Biochemist: The target is a TetR family transcriptional regulator from an unclassified Streptococcus, possibly just one domain: MVERKMSPNSLENLKKSNQEANAITRESLEISLLQLLERKSLSKITISELVHRAGVSRSAFYRNYSSKEEILETIFKRSIQRMLAPLSQYSKKADLYLIWLSLFKAAKKEAYVISLAVDYGMEKLLEQAIFDFLEKRNEAKQKKWELI

The starting binder is a nanobody, numbered sequentially rather than by an antibody scheme: QVQLVESGGGSVQAGGSLRLSCAASGNTPIISVRGWFRQGPGKEREGVASIRVRRSETYYTDSVKGRFTISQDNAKNTIYLQMNSLKPEDTAMYFCAGQRVALTVGLDPEEVDYWGRGTQVTVSS

Predicted starting complex, target first:
């Protein structure tokens, strides 16, 4: 009997296929959760109806998330990243007013997800992310001053 | 599609109390904030009190703080406005309101998604 050895290309293709399948599963669950939240509260949504709407198995759900609350949290974290990513283009000397104005405009674009996250008590994630961004900016300014 | 129905309006002497109710029915998806507006004779419609349904976070306009209390009974999809120590200047048509997307608990009339028909409150001196 000849032992079959998996080639490096076959192993790489399997890893890529699994990553793509999990990404599709996560996206399907996220879309489905948002659709169900238009009709009922998070506490009333069952895992069974969520996976049924998403077209995934219950085991596929648990491979990707520990809870339906984690899905909403992940959606919100992605919204936060979209709000903060443009701010990385400002120089460290940029006016703080312009940074706040840009953040406000970005928050309007994400208003539905932010409103939903606030309803379920997740707004501290945004508050902390903004605070961390501003604190990191202040530390960089202080380090430059101290080196002079 | 959501319907909001107010009740409990009427006439009362100054110093009296009234309790308004607003029942929500129909396809009642998650409304983020519910509340009350009022419009007095010759005045613009103004926010009175509101509540973030999921968290019971509340807002009151300054002129009613300490006198009015907003509350909810989620089992009945109903909010209430307990109005104590009523004054003639509280005379207005009171409207129930609901907003699906709300970044703050204070309601903006331009962002309200659902309005009730209103109930009249008249406070005589």

Where do they meet?

Structural biologist: The structures are models, so every effect on binding is a prediction, not a measurement. The site spans target L37 to S41 and a mostly helical stretch from A107 to E123. The binder's CDR1 lies against R39 and K40, CDR2 faces V118, D119, Y120 and E123, and CDR3 covers A111, Y112, I114 and S115.

Biochemist: What does I30V/R55F do to the starting design?

Structural biologist: Computed binding goes down. In the parent, binder I30 rests against target K40, while R55 hydrogen-bonds to the V118 backbone and forms a salt bridge with E123. Valine is shorter, and phenylalanine can make neither polar interaction. The variant's placement is uncertain, and either mutation could be responsible.

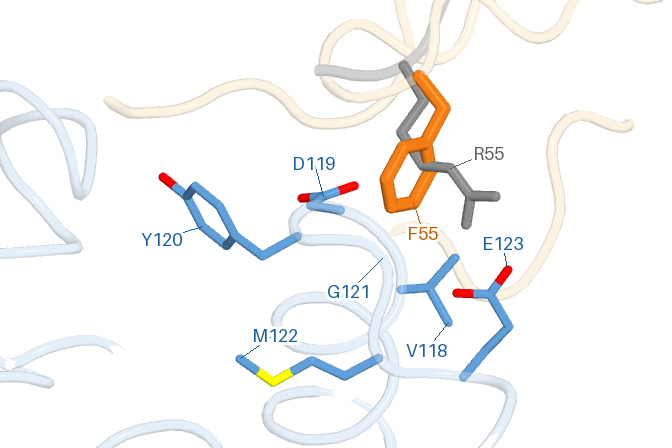
R55F overlaid on the parent's pose near V118, D119 and E123, with the old side chain gray, the new one orange and target residues blue. Only one of the repeated predictions is pictured each time, with dashes for its possible hydrogen bonds; the text goes by what most predictions agree on, which may be fewer bonds.

Biochemist: And P29E/R55N?

Structural biologist: It is predicted to bind worse, with no reliable pose. P29 in CDR1 leans on target R39. Glutamate might complement that charge, but it gives up proline's rigidity, while asparagine at 55 is neutral and probably too short to reach E123.

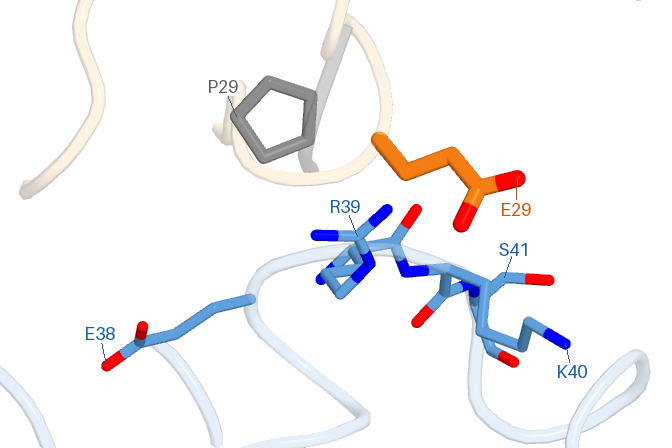
P29E overlaid on the parent's pose beside target E38, R39 and K40.

Biochemist: How about R54T/R55K?

Structural biologist: Computed binding falls, and the docking is unsettled. Binder R54 lies against target D119 and Y120, hydrogen-bonding to the latter; threonine offers much less surface. Lysine keeps the charge at 55 but may not bridge the V118 backbone and E123 as arginine's branched tip does.

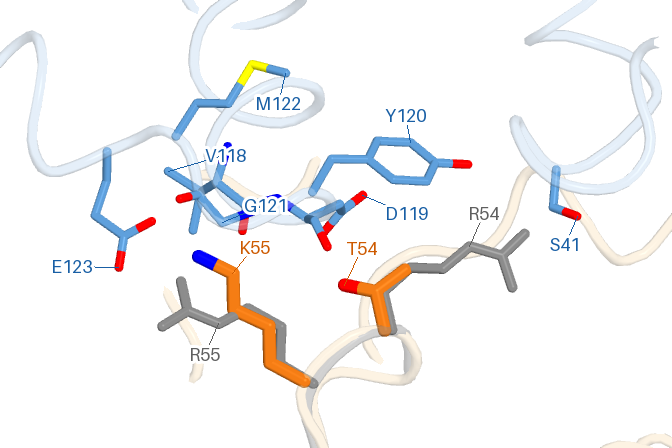
R54T/R55K overlaid on the parent's pose near target V118, D119, Y120 and E123.

Biochemist: What happens with P29Y/R54N?

Structural biologist: The prediction is weaker binding, without a dependable pose. Tyrosine brings bulk where proline meets target R39, and asparagine may cover D119 and Y120 poorly. The two effects can't be separated.

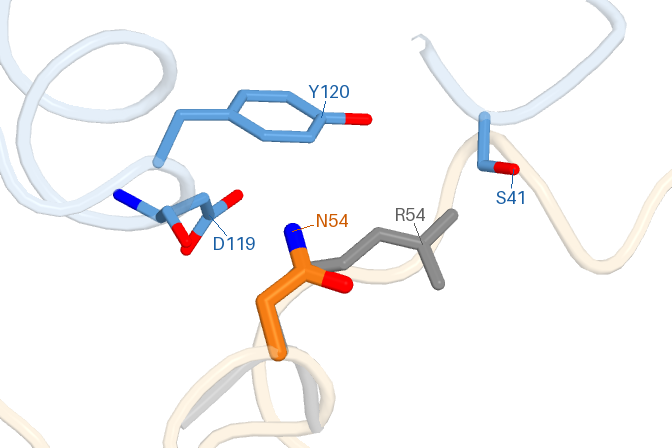
R54N overlaid on the parent's pose near target S41, D119 and Y120.

Biochemist: What about R100Q, in CDR3?

Structural biologist: Computed binding goes up, and this becomes the parent. Arginine and glutamine both only graze target S115, but over in CDR1, N27 gains a hydrogen bond to target R39. Removing a positive charge may help the loops settle, though the local contacts don't explain the gain.

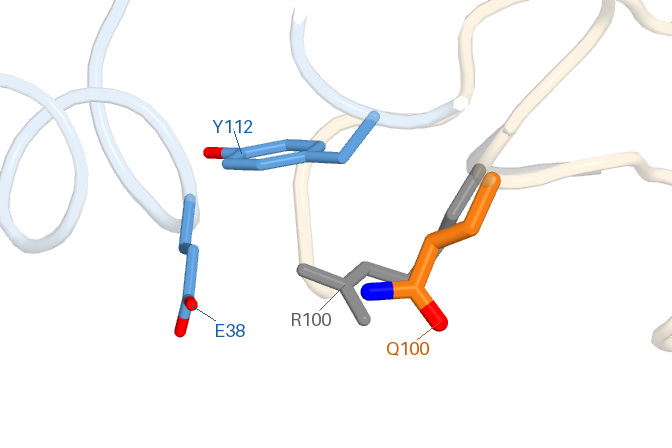
R100Q with target E38 and Y112.

Biochemist: On that parent, what does S32Q/R52V give?

Structural biologist: It is predicted to bind far worse, and no convincing pose emerges. Binder S32 hydrogen-bonds to target S115 and D119, while R52 lies against V118 and forms a salt bridge with D119. Valine can't supply that charge, and glutamine may crowd the space serine occupies.

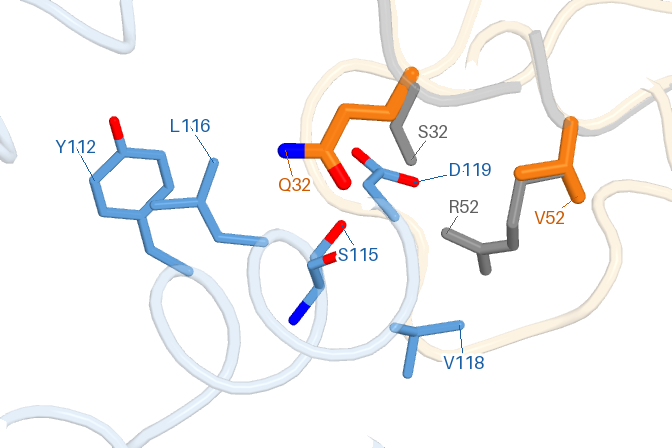
S32Q/R52V overlaid on the parent's pose near target S115, V118 and D119.

Biochemist: And V101N?

Structural biologist: Computed binding drops sharply. V101 in CDR3 sits against target A111 and Y112, a methyl group and an aromatic ring. A polar amide may be costly to shield from water there in this parent, but the new pose is too uncertain to say.

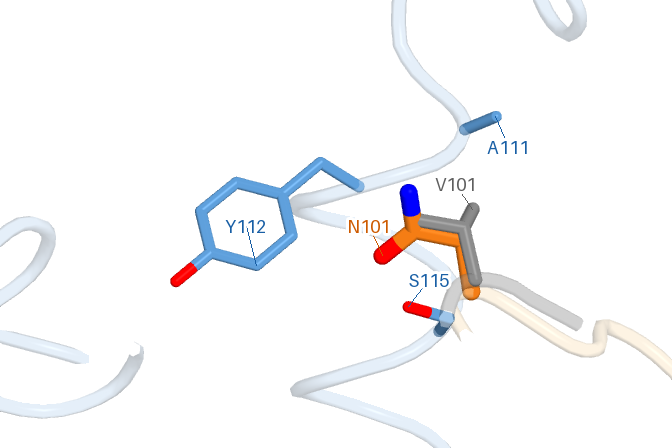
V101N with target A111, Y112 and S115.

Biochemist: How does R54I/L103I fare?

Structural biologist: It is predicted to bind better, and both mutations carry forward. I54 keeps arginine's contact with target D119 and Y120, so that position needs no charge. Given the threonine and asparagine variants, nonpolar surface may be what counts. In CDR3, I103 retains leucine's contact with target A111 and I114 and also touches S115. Neither mutation can take the credit alone.

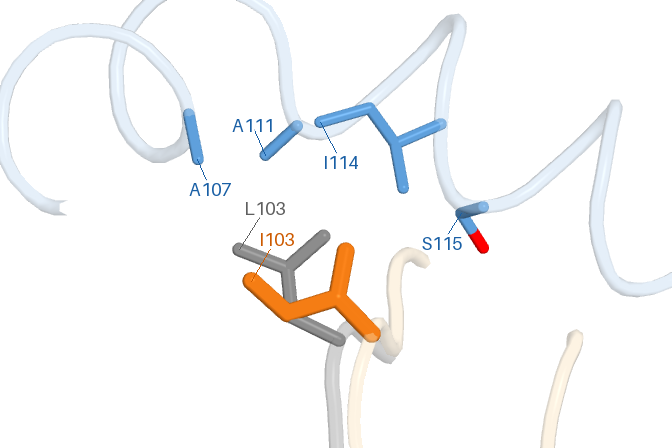
L103I with target A107, A111, I114 and S115.

Biochemist: What does S32K/R55L do from there?

Structural biologist: Computed binding goes down steeply, with no trustworthy placement. Leucine can't maintain R55's bonds to the target's V118 backbone and E123. Lysine at 32 could in principle pair with D119, but is much longer than the serine bonded there.

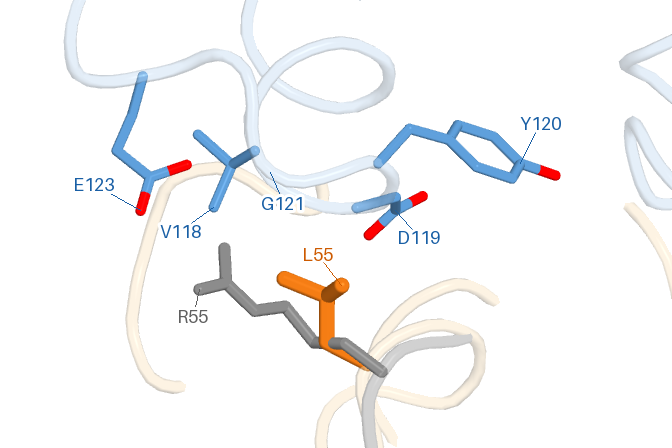
R55L overlaid on the parent's pose near target V118, D119 and E123.

Biochemist: And I31V/V101N?

Structural biologist: This variant is predicted to bind much worse, and its pose is unresolved. I31 in CDR1 has no lasting contact with the target. Since V101N alone lowers computed binding in the earlier parent, the amide beside target A111 and Y112 is the likelier cause.

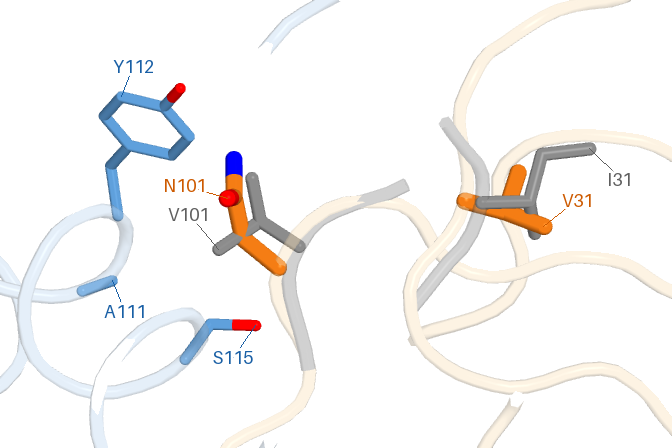
I31V/V101N overlaid on the parent's pose near target A111, Y112 and S115.

Biochemist: What comes of N27Q/S32R?

Structural biologist: There is a large fall in computed binding. N27 hydrogen-bonds to target R39, whereas Q27 makes no persistent contact. R32 trades serine's hydrogen bonds to S115 and D119 for a salt bridge with D119, a bond to the L37 backbone and contact with L116. That sounds attractive, but fitting arginine in may displace CDR1, or losing N27 may outweigh it.

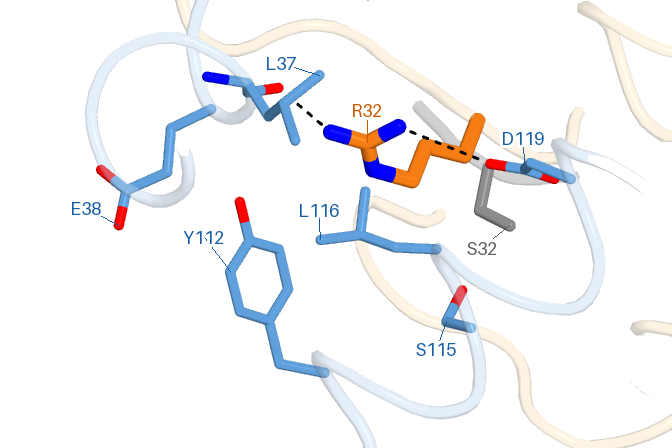
S32R with target L37, S115, L116 and D119.

Biochemist: How about T28I/R55S?

Structural biologist: Predicted binding is far weaker, and the complex has no well-defined arrangement. Binder T28 only brushes target R39, so I suspect position 55, where serine is too short to span the V118 backbone and E123. T28I could still contribute.

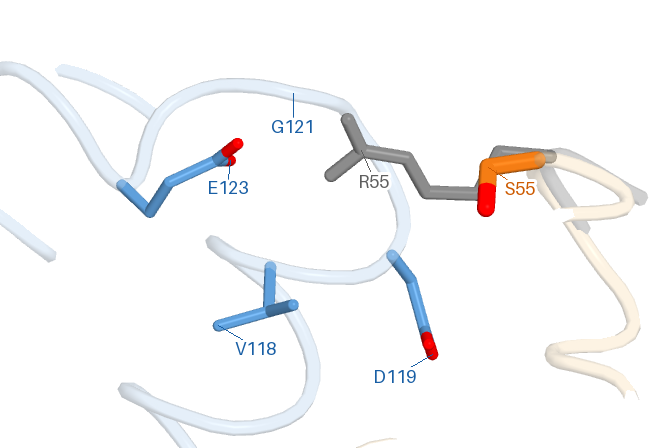
R55S overlaid on the parent's pose near target V118, D119 and E123.

Biochemist: And V101N/D113T?

Structural biologist: Computed binding goes up, making this the parent. N101 sits against target A111 and Y112 just as valine does, and binder position 113 has no regular target contact before or after. Elsewhere, I54 gains contact with target S41, while N27 loses its backbone bond to R39, I30 its packing against E38, and S32 its bond to S115.

Biochemist: How does that square with the other V101N variants?

Structural biologist: The contacts don't explain it. Removing the charge at binder 113 may reshape CDR3 so that asparagine fits, but no variant has D113T alone. The effect of V101N seems to depend on its surroundings.

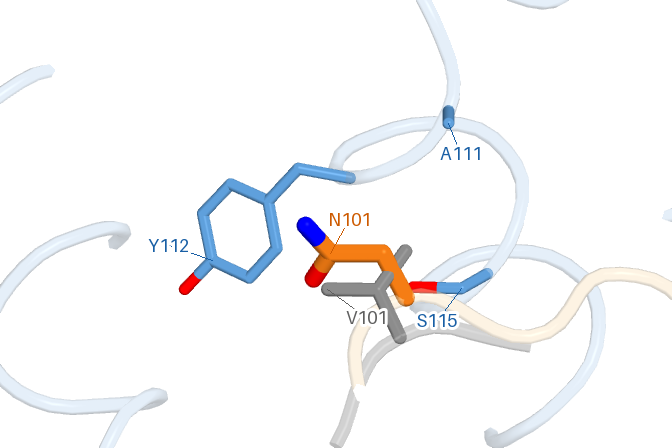
V101N with target A111, Y112 and S115.

Biochemist: What does R52T/I103L do to this parent?

Structural biologist: It is predicted to bind far worse, with no credible pose. Here binder R52 bonds to the target's S115 backbone, rests on V118 and pairs with D119; threonine lacks the reach and charge. I103 touches target I114, and leucine serves at 103 in earlier parents, so R52T is the stronger suspect.

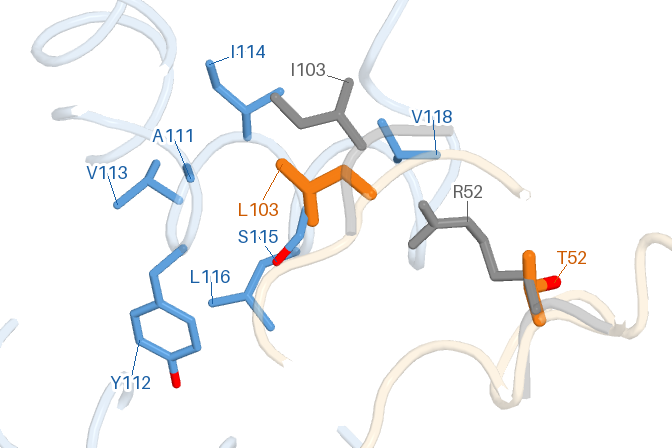
R52T/I103L overlaid on the parent's pose near target I114, S115 and V118.

Biochemist: And I30E?

Structural biologist: Computed binding plunges, and the placement becomes doubtful. Binder I30 lies against target R39 and K40, with its backbone hydrogen-bonded to that of E38. Those basic neighbors might seem to invite glutamate, but isoleucine probably uses their hydrocarbon stems, and E38 could repel an acid.

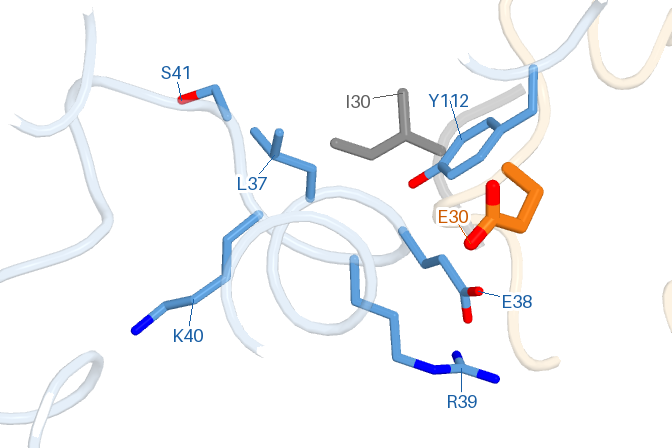
I30E overlaid on the parent's pose near target E38, R39 and K40.

Biochemist: What about N27D/R55Y?

Structural biologist: It is predicted to bind much worse, with an ambiguous pose. Aspartate might preserve N27's hydrogen bond to target R39, but tyrosine can't replace R55's salt bridge with E123. Position 55 is the common thread with earlier variants, though it never changes alone.

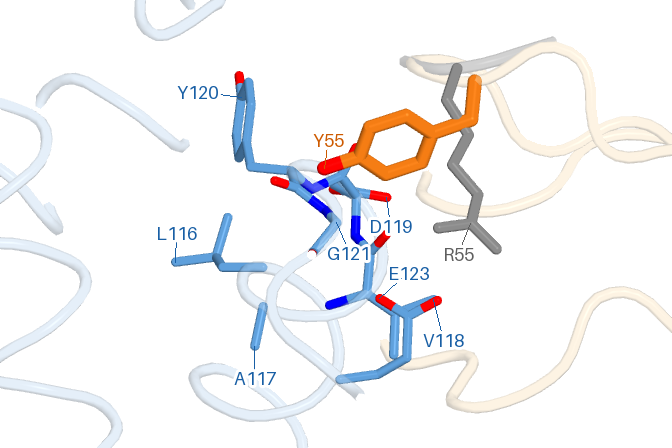
R55Y overlaid on the parent's pose near target V118, D119 and E123.

Biochemist: So which design is best overall?

Structural biologist: The one carrying R54I/R100Q/V101N/L103I/D113T. It is predicted to bind far better than the start, and its modeled interface is confident: QVQLVESGGGSVQAGGSLRLSCAASGNTPIISVRGWFRQGPGKEREGVASIRVIRSETYYTDSVKGRFTISQDNAKNTIYLQMNSLKPEDTAMYFCAGQQNAITVGLDPEEVTYWGRGTQVTVSS

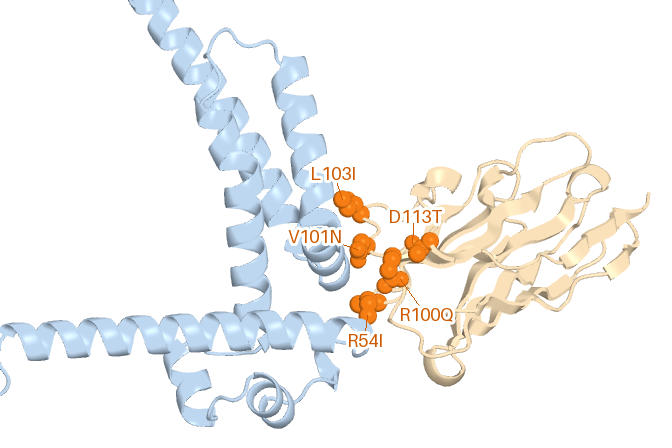
The final complex, with the target pale blue, the binder pale orange and side chains that differ from the start as orange spheres.

Biochemist: What does this target want from a binder?

Structural biologist: The predictions favor arginine at binder 52 and 55, pairing with target D119 and E123 and bonding to the S115 and V118 backbones. Between them, nonpolar I54 suits S41, D119 and Y120. In CDR1, they favor isoleucine at 30 against R39 and K40, with N27 and the T28 backbone bonding to R39. In CDR3, they favor an aliphatic residue at 103 against I114, and glutamine over arginine at 100. Position 101 covers A111 and Y112, with asparagine favored only alongside T113.

They argue against an acid at 30, long side chains at 32, and replacing R52 or R55, even with lysine at 55. Apart from I30E, those warnings come from paired mutations, so they rest on recurring patterns rather than isolated effects.